# Minibinder substitutions against ribonuclease VapC

The target was ribonuclease VapC from an unclassified Caulobacter.

Target sequence: MFVDASAWTAMLLEEPEAEVFRVKLLDAVDVTTSAIANWETVRAVTREATGDMPAVARRLKVLQAMAKTRVLPIGEAEQVVALEAHVRFGKGVHPARLNMGDCFAYACAKVHGVPLLYKGEHFVMTDIDAA

Starting binder: DDLDKEFLSLSKDIKDLLKDLDDDDVKRISEIFKAVGDQFGKYYKEVAKQKKKADNDNDSADLKELIAIMEEFIAWLKLLRSRVKRRIKKSQ

Computed backbone of the complex, before any changes:
């Protein structure tokens, strides 16, 4: 599976979905994410939890290590698919309102042929398989 | 001390349960178990270091954070044990 920033954020902030997401991490065959998802997660959690950014980054790194998470590289294949996702589902184009980070999460999942773990309504309106 | 004992007890339980898993499941679960153990050992050493230095209030906040992280490792192992037990039951 590929884990979106919305799912990492939910787990770090102990949102209602957190326990279900932790179970999915432990039951998964493989857990992946991206540097962009990590960037978004640390920013979102720092803003919400009034922590400092290095402390939030440490907590995310610990969570990802416990799940044996791999950080996938982002290259031209992901760039092409992310631009396609923006055209089809992007903010200002479609009710899904995918931002840049969402488009790259979509692209990483599509390029690697894995389902996406996410929270919220953005990806549900797309053709991405949910984890 | 109590975290150390609980971690060792959980680790023993999980090691015993791994003997009952199919080969297909053992690899992923063993990797997670090892990763949690490595992280716990790292933070256990850091807690011991901070306890030797903790003669003032400024050091106690860092120690509290480290202990909270170690408590997360315990919670994660409890969840892992539950998921391993479920996989064994489903395979029977």
């Amino acid at each position: 599976m590929f884990v979106d920033a919305s799912a990492w954020t939910a787990m770090l902030l102990e949102e209602p979905e957190a326990e279900v997401f932790r179970v999915k991490l432990l039951d998964a065959v493989d857990v992946t994410t991206s540097a962009i998802a990590n960037w978004e997660t640390v920013r979102a959690v720092t803003r919400e939890a009034t922590g400092d950014m290095p402390a939030v980054a440490r907590r995310l790194k610990v969570l990802q290590a416990m799940a044996k998470t791999r950080v996938l590289p982002i290259g031209e294949a992901e760039q092409v698919v992310a631009l396609e996702a923006h055209v089809r589902f992007g903010k200002g184009v479609h009710p899904a309102r995918l931002n840049m980070g969402d488009c790259f999460a979509y692209a990483c999942a599509k390029v690697h042929g894995v389902p996406l773990l996410y929270k919220g309504e953005h990806f549900v309106m797309t053709d991405i398989d949910a984890a | 001390d109590d975290l150390d004992k609980e971690f060792l007890s959980l680790s023993k339980d999980i090691k015993d349960l791994l003997k009952d898993l199919d080969d297909d499941d053992v690899k992923r679960i063993s990797e997670i178990f090892k990763a949690v153990g490595d992280q716990f050992g790292k933070y256990y050493k850091e807690v011991a270091k901070q306890k030797k230095k903790a003669d003032n209030d400024n050091d106690s906040a860092d120690l509290k954070e480290l202990i909270a992280i170690m408590e997360e490792f315990i919670a994660w192992l409890k969840l892992l044990r539950s998921r391993v037990k479920r996989r064994i039951k489903k395979s029977q």

All structures and binding outcomes here were predicted by computation, not measured.

## Helix 3 and the target's L26 region

Round 1 introduced E71→Q + R83→F, and the variant ranked far lower than the starting design. On binder helix 3, R83 had rested against target V23 and L26 and formed a salt bridge with D27, while E71 had no steady partner. Phenylalanine cannot pair with a carboxylate, a plausible cost, but no reliable complex was predicted.

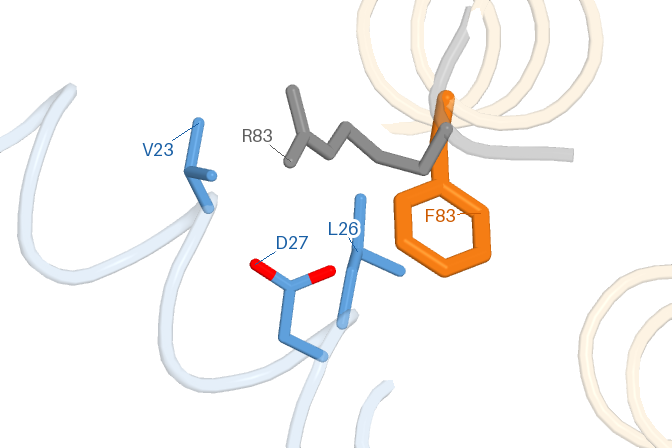
R83→F beside target V23, L26 and D27, with the old side chain gray, the new one orange and target residues blue. Each close-up shows one of several predicted models, with close polar atoms joined by dashes; the description keeps to bonds found in a majority of the models.

R28→I + W76→D also ranked far lower in round 2. Binder R28, on helix 2, had hydrogen-bonded to the backbone of target L25, A28 and A67, and W76 had covered a largely nonpolar target patch including L26, L63 and M66. Isoleucine has no side-chain donor and aspartate is costly to bury, so either could explain why the variant could not be placed with confidence.

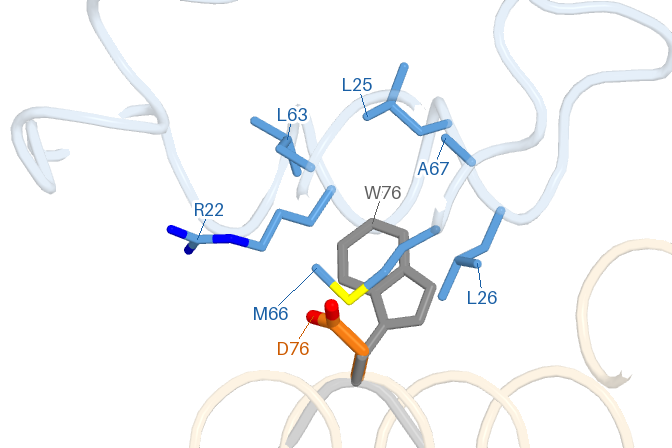
W76→D, laid onto the earlier design's pose, among target R22, L25, L26, L63, M66 and A67.

In round 3, L18→Q + A61→K ranked far lower. Neither binder position, on helices 1 and 3 respectively, touched the target steadily before or after. Binder R83 lost target L26 and binder E65 gained target A55, small shifts that do not explain so large a drop.

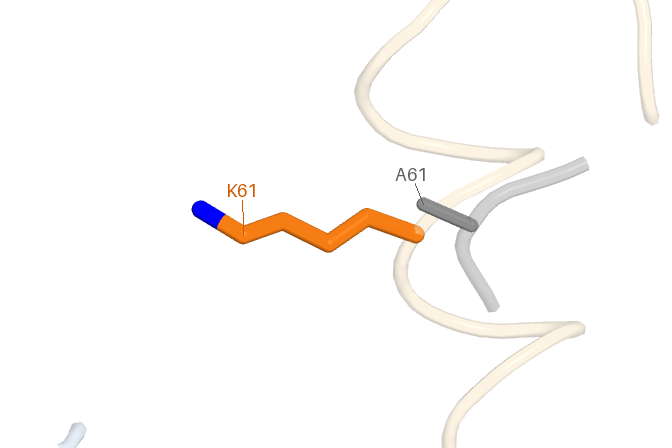
A61→K, with no target residue near enough to draw.

Round 4 tried E72→D + L79→V and ranked about level, so the starting design remained the current lead. The shorter D72 kept the salt bridge to target R59 but sat near the like-charged target E14. V79 still touched target R22 and exchanged L26 for V23. Contacts gained and lost elsewhere may have balanced out.

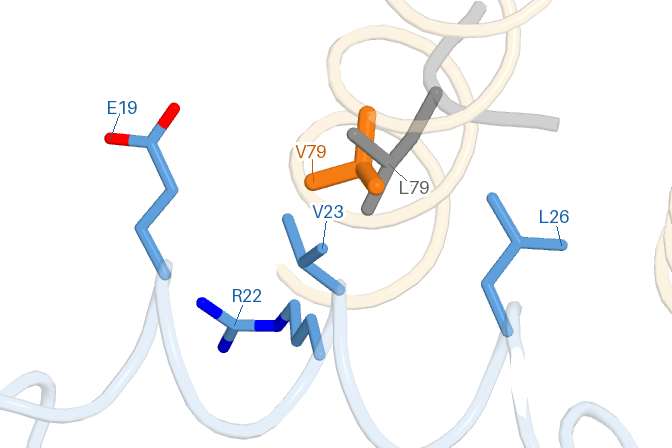
L79→V beside target E19, R22, V23 and L26.

## The M66 patch and the binder's periphery

With F7→Y + F73→A, round 5 ranked higher and became the current lead. Binder F73 had lain against target V62 and M66, whereas alanine only grazed M66. On helix 2, binder A35 and Q39 now reached target M66, and I32 reached A67, although binder W76 lost its hydrogen bond. Removing the ring may have let helix 2 settle closer. Position 7 made no steady target contact, but its contribution was not tested separately.

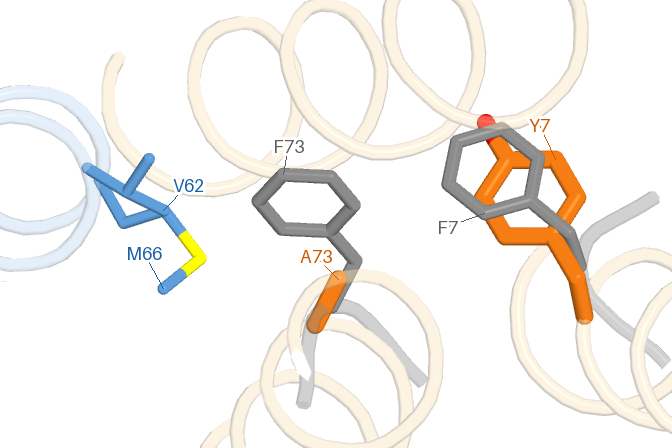
F73→A and F7→Y, shown with target V62 and M66.

Round 6, E71→Q + L80→F, ranked far lower than the new lead. On helix 3, phenylalanine pressed against target L26, which leucine had only brushed, while Q71 made no steady contact. Binder E31 and I32 both lost target K68, suggesting that added bulk on one helix displaced the other.

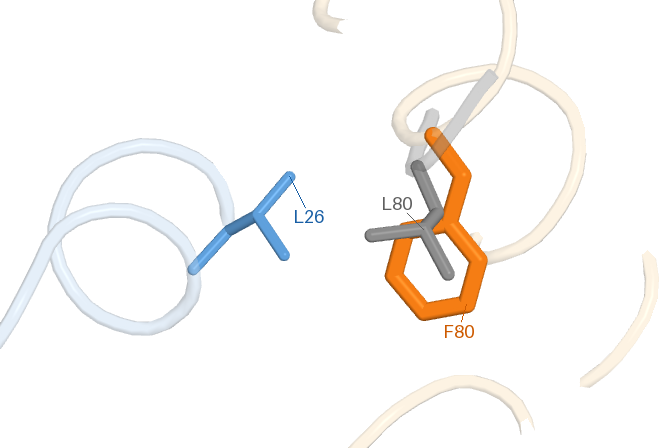
L80→F next to target L26.

A61→K + E71→Q ranked lower in round 7. Both helix 3 positions stayed out of steady contact, and binder L79 lost target V23. The pair made the binder more positive, which might suit an arginine-rich target surface poorly, but the contacts gave no clear explanation.

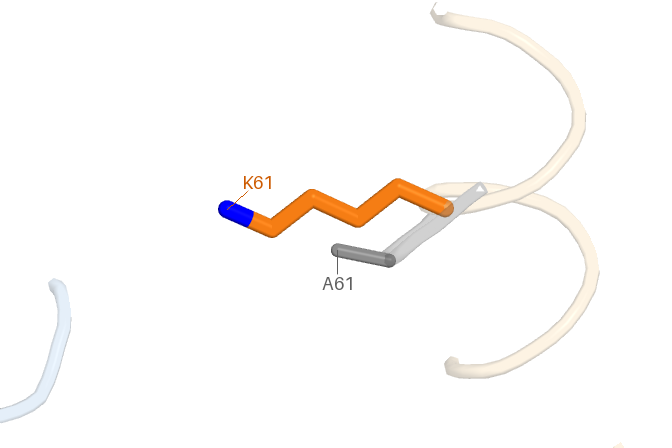
A61→K, with no target residue within drawing range.

## The R59 edge and helix 2

Round 8 combined A68→G + E72→D, ranked higher and supplied the next lead. In the preceding lead, binder E72 had leaned on target M66; aspartate instead formed a salt bridge with target R59, and glycine gave up A68's faint contact with that arginine. Binder W76 regained its hydrogen bond to the M66 backbone, and R83 returned to target L26. The charge pairing may have helped, but E72→D had also appeared in the level round 4 and cannot take sole credit.

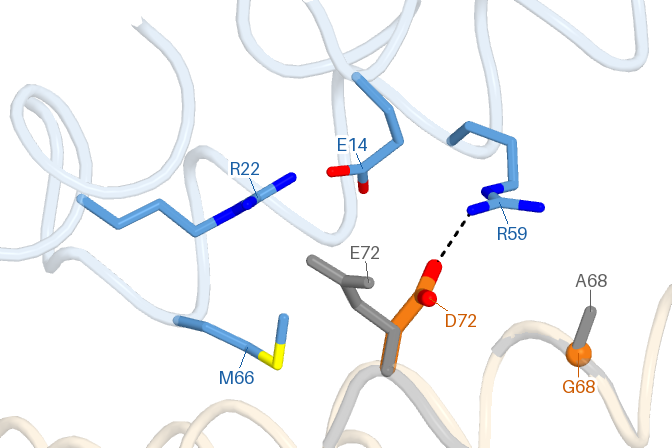
E72→D and A68→G, shown with target E14, R22, R59 and M66.

In round 9, K51→Y + E71→Q ranked lower than the current lead. Neither binder position 51, on helix 2, nor position 71 engaged the target steadily, and the unchanged contacts left the result unexplained. Every variant carrying E71→Q had dropped, though always with a second substitution.

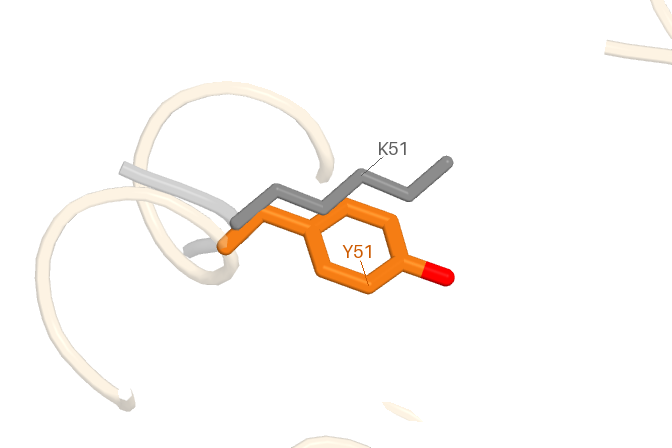
K51→Y, with no target residue close enough to show.

Round 10 made I32→K + A35→Y and ranked far lower. On binder helix 2, I32 had touched target L26 and A35 had sat against target K68. No dependable binding arrangement emerged. A charge beside leucine, or a large ring where a methyl group had fitted, may have disrupted the close packing.

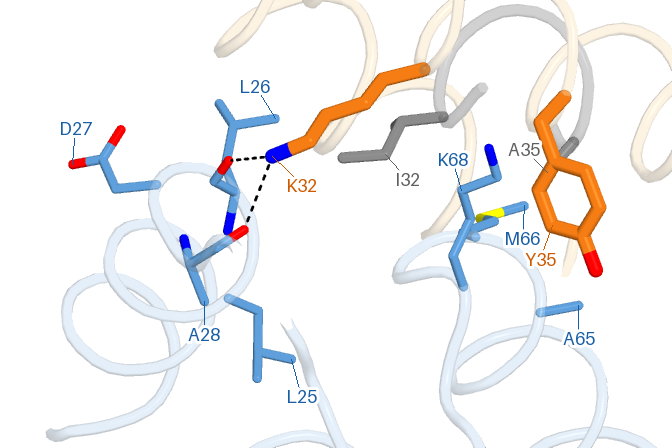
I32→K and A35→Y near target residues including L26, M66 and K68.

## Around target L26 and D27

The L21→D + L80→R variant of round 11 ranked far lower. Binder position 21, in a loop, had no steady target contact, while R80 lay against target L26. Binder R28 lost its hydrogen bonds to target L25 and A28, which may have outweighed a new salt bridge from binder D25 to target K68. As in round 6, a larger residue at 80 coincided with lost helix 2 contacts.

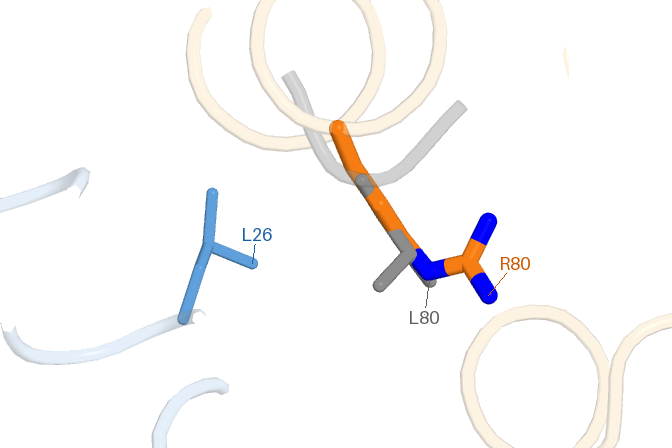
L80→R next to target L26.

Round 12 paired L80→F + R83→V and ranked lower. Both new side chains touched target L26, but valine gave up arginine's contact with target V23 and its salt bridge to D27. Binder R86 picked up D27, apparently without making up the difference, and binder R28 again lost its bond to target L25.

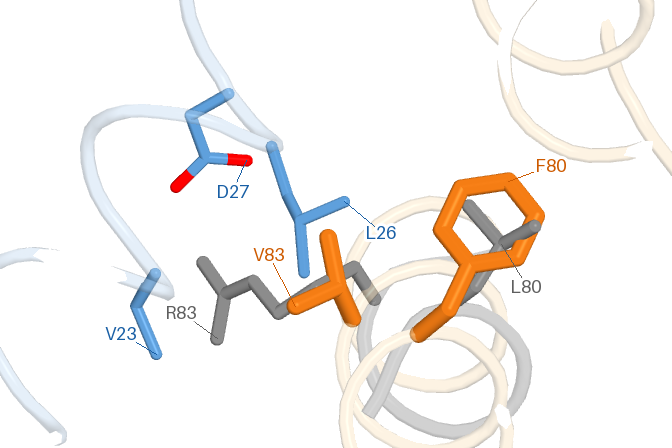
R83→V and L80→F beside target V23, L26 and D27.

## The central patch and its charged rim

For D72→W + W76→L in round 13, the ranking was about unchanged and the current lead stayed. Leucine kept only target L26 and M66 from W76's broad footprint. W72 gave up the salt bridge but lay against target L12, R59 and L63. The new ring may have compensated for the old one by covering neighboring nonpolar surface.

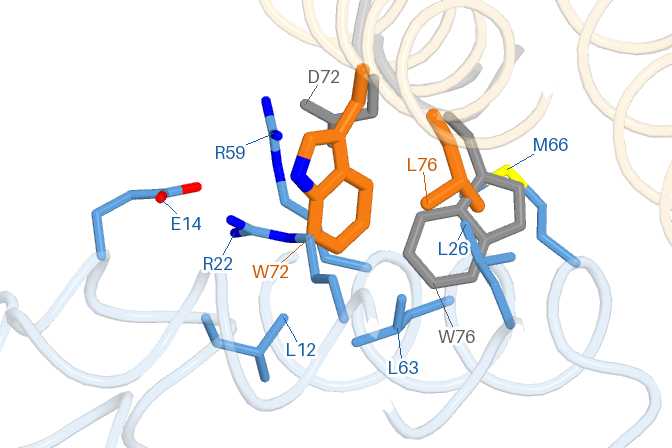
W76→L and D72→W among target residues including L12, L26, R59, L63 and M66.

E65→L + W76→I ranked lower in round 14. Binder L65 touched target A55, R58 and R59 but could not replace glutamate's salt bridge to R58. I76 reached only target M66, and this time no other tryptophan covered the patch. Either loss could have contributed.

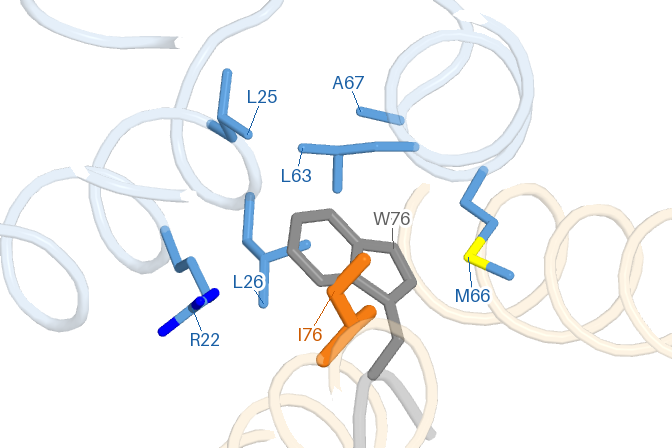
W76→I among target R22, L25, L26, L63, M66 and A67.

## The target loops at A28 and K68

Round 15, R28→F + A35→D, ranked far lower. Phenylalanine could not reproduce binder R28's hydrogen bonds to the target backbone. Aspartate might in principle have paired with target K68, but it also put a charge where a small nonpolar residue had fitted. The predicted complex was too uncertain to show what either did.

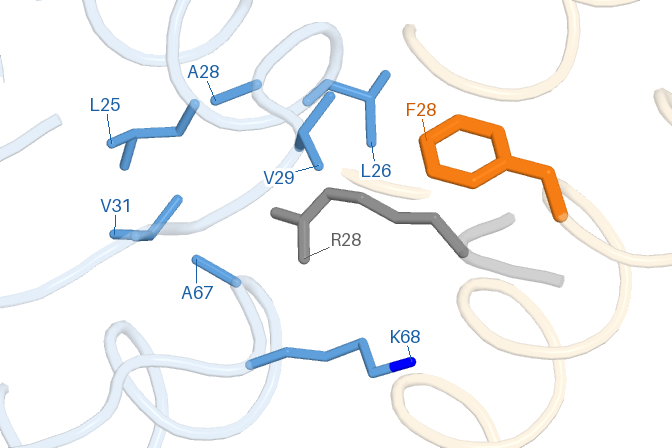
R28→F near target residues including L25, A28, V29 and A67.

In round 16, R28→M + R87→Y ranked far lower. Neither new residue held a steady target contact, so the binder lost both R28's backbone hydrogen bonds and R87's salt bridge to target D27. A new salt bridge between binder E31 and target K68 apparently did not compensate.

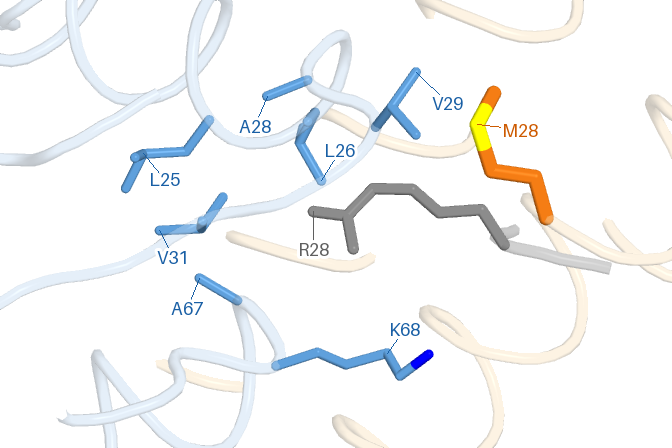
R28→M near target residues including L25, A28, A67 and K68.

## The whole interface

The best design was the round 8 lead, carrying F7→Y + A68→G + E72→D + F73→A. It ranked far higher than the start, and its interface was predicted with confidence.

Final binder: DDLDKEYLSLSKDIKDLLKDLDDDDVKRISEIFKAVGDQFGKYYKEVAKQKKKADNDNDSADLKELIGIMEDAIAWLKLLRSRVKRRIKKSQ

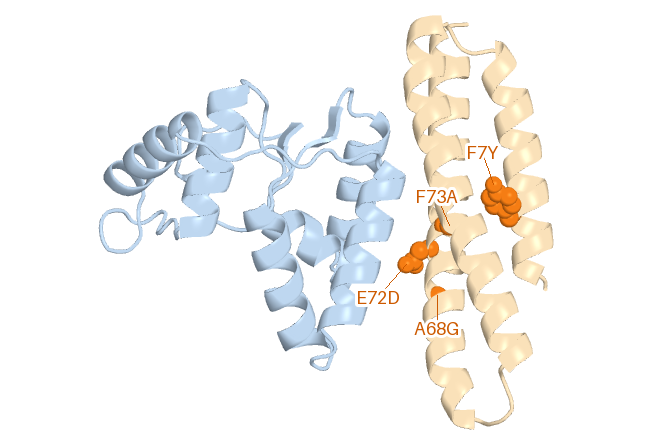
The final complex, with the target pale blue, the binder pale orange and side chains that differ from the start as orange spheres.

The predictions favored a nonpolar center with polar anchors around it. At the center, binder W76 covered target L25, L26, L63 and M66; a smaller residue there held level only alongside tryptophan at 72. Binder I32, A35, V36 and I69 supplied compact nonpolar packing, and the best design had small residues at 68 and 73.

Around the rim, the favored binder had arginine at 28 to hydrogen-bond to the target backbone, arginines at 83 and 87 for target D27, and acidic residues at 65 and 72 for target R58 and R59.

The predictions argued against replacing those binder arginines, enlarging L80, or adding charge or bulk at 32 and 35. Substitutions away from the interface could also lower the ranking. Because every round changed two residues, each single-position preference remains an inference.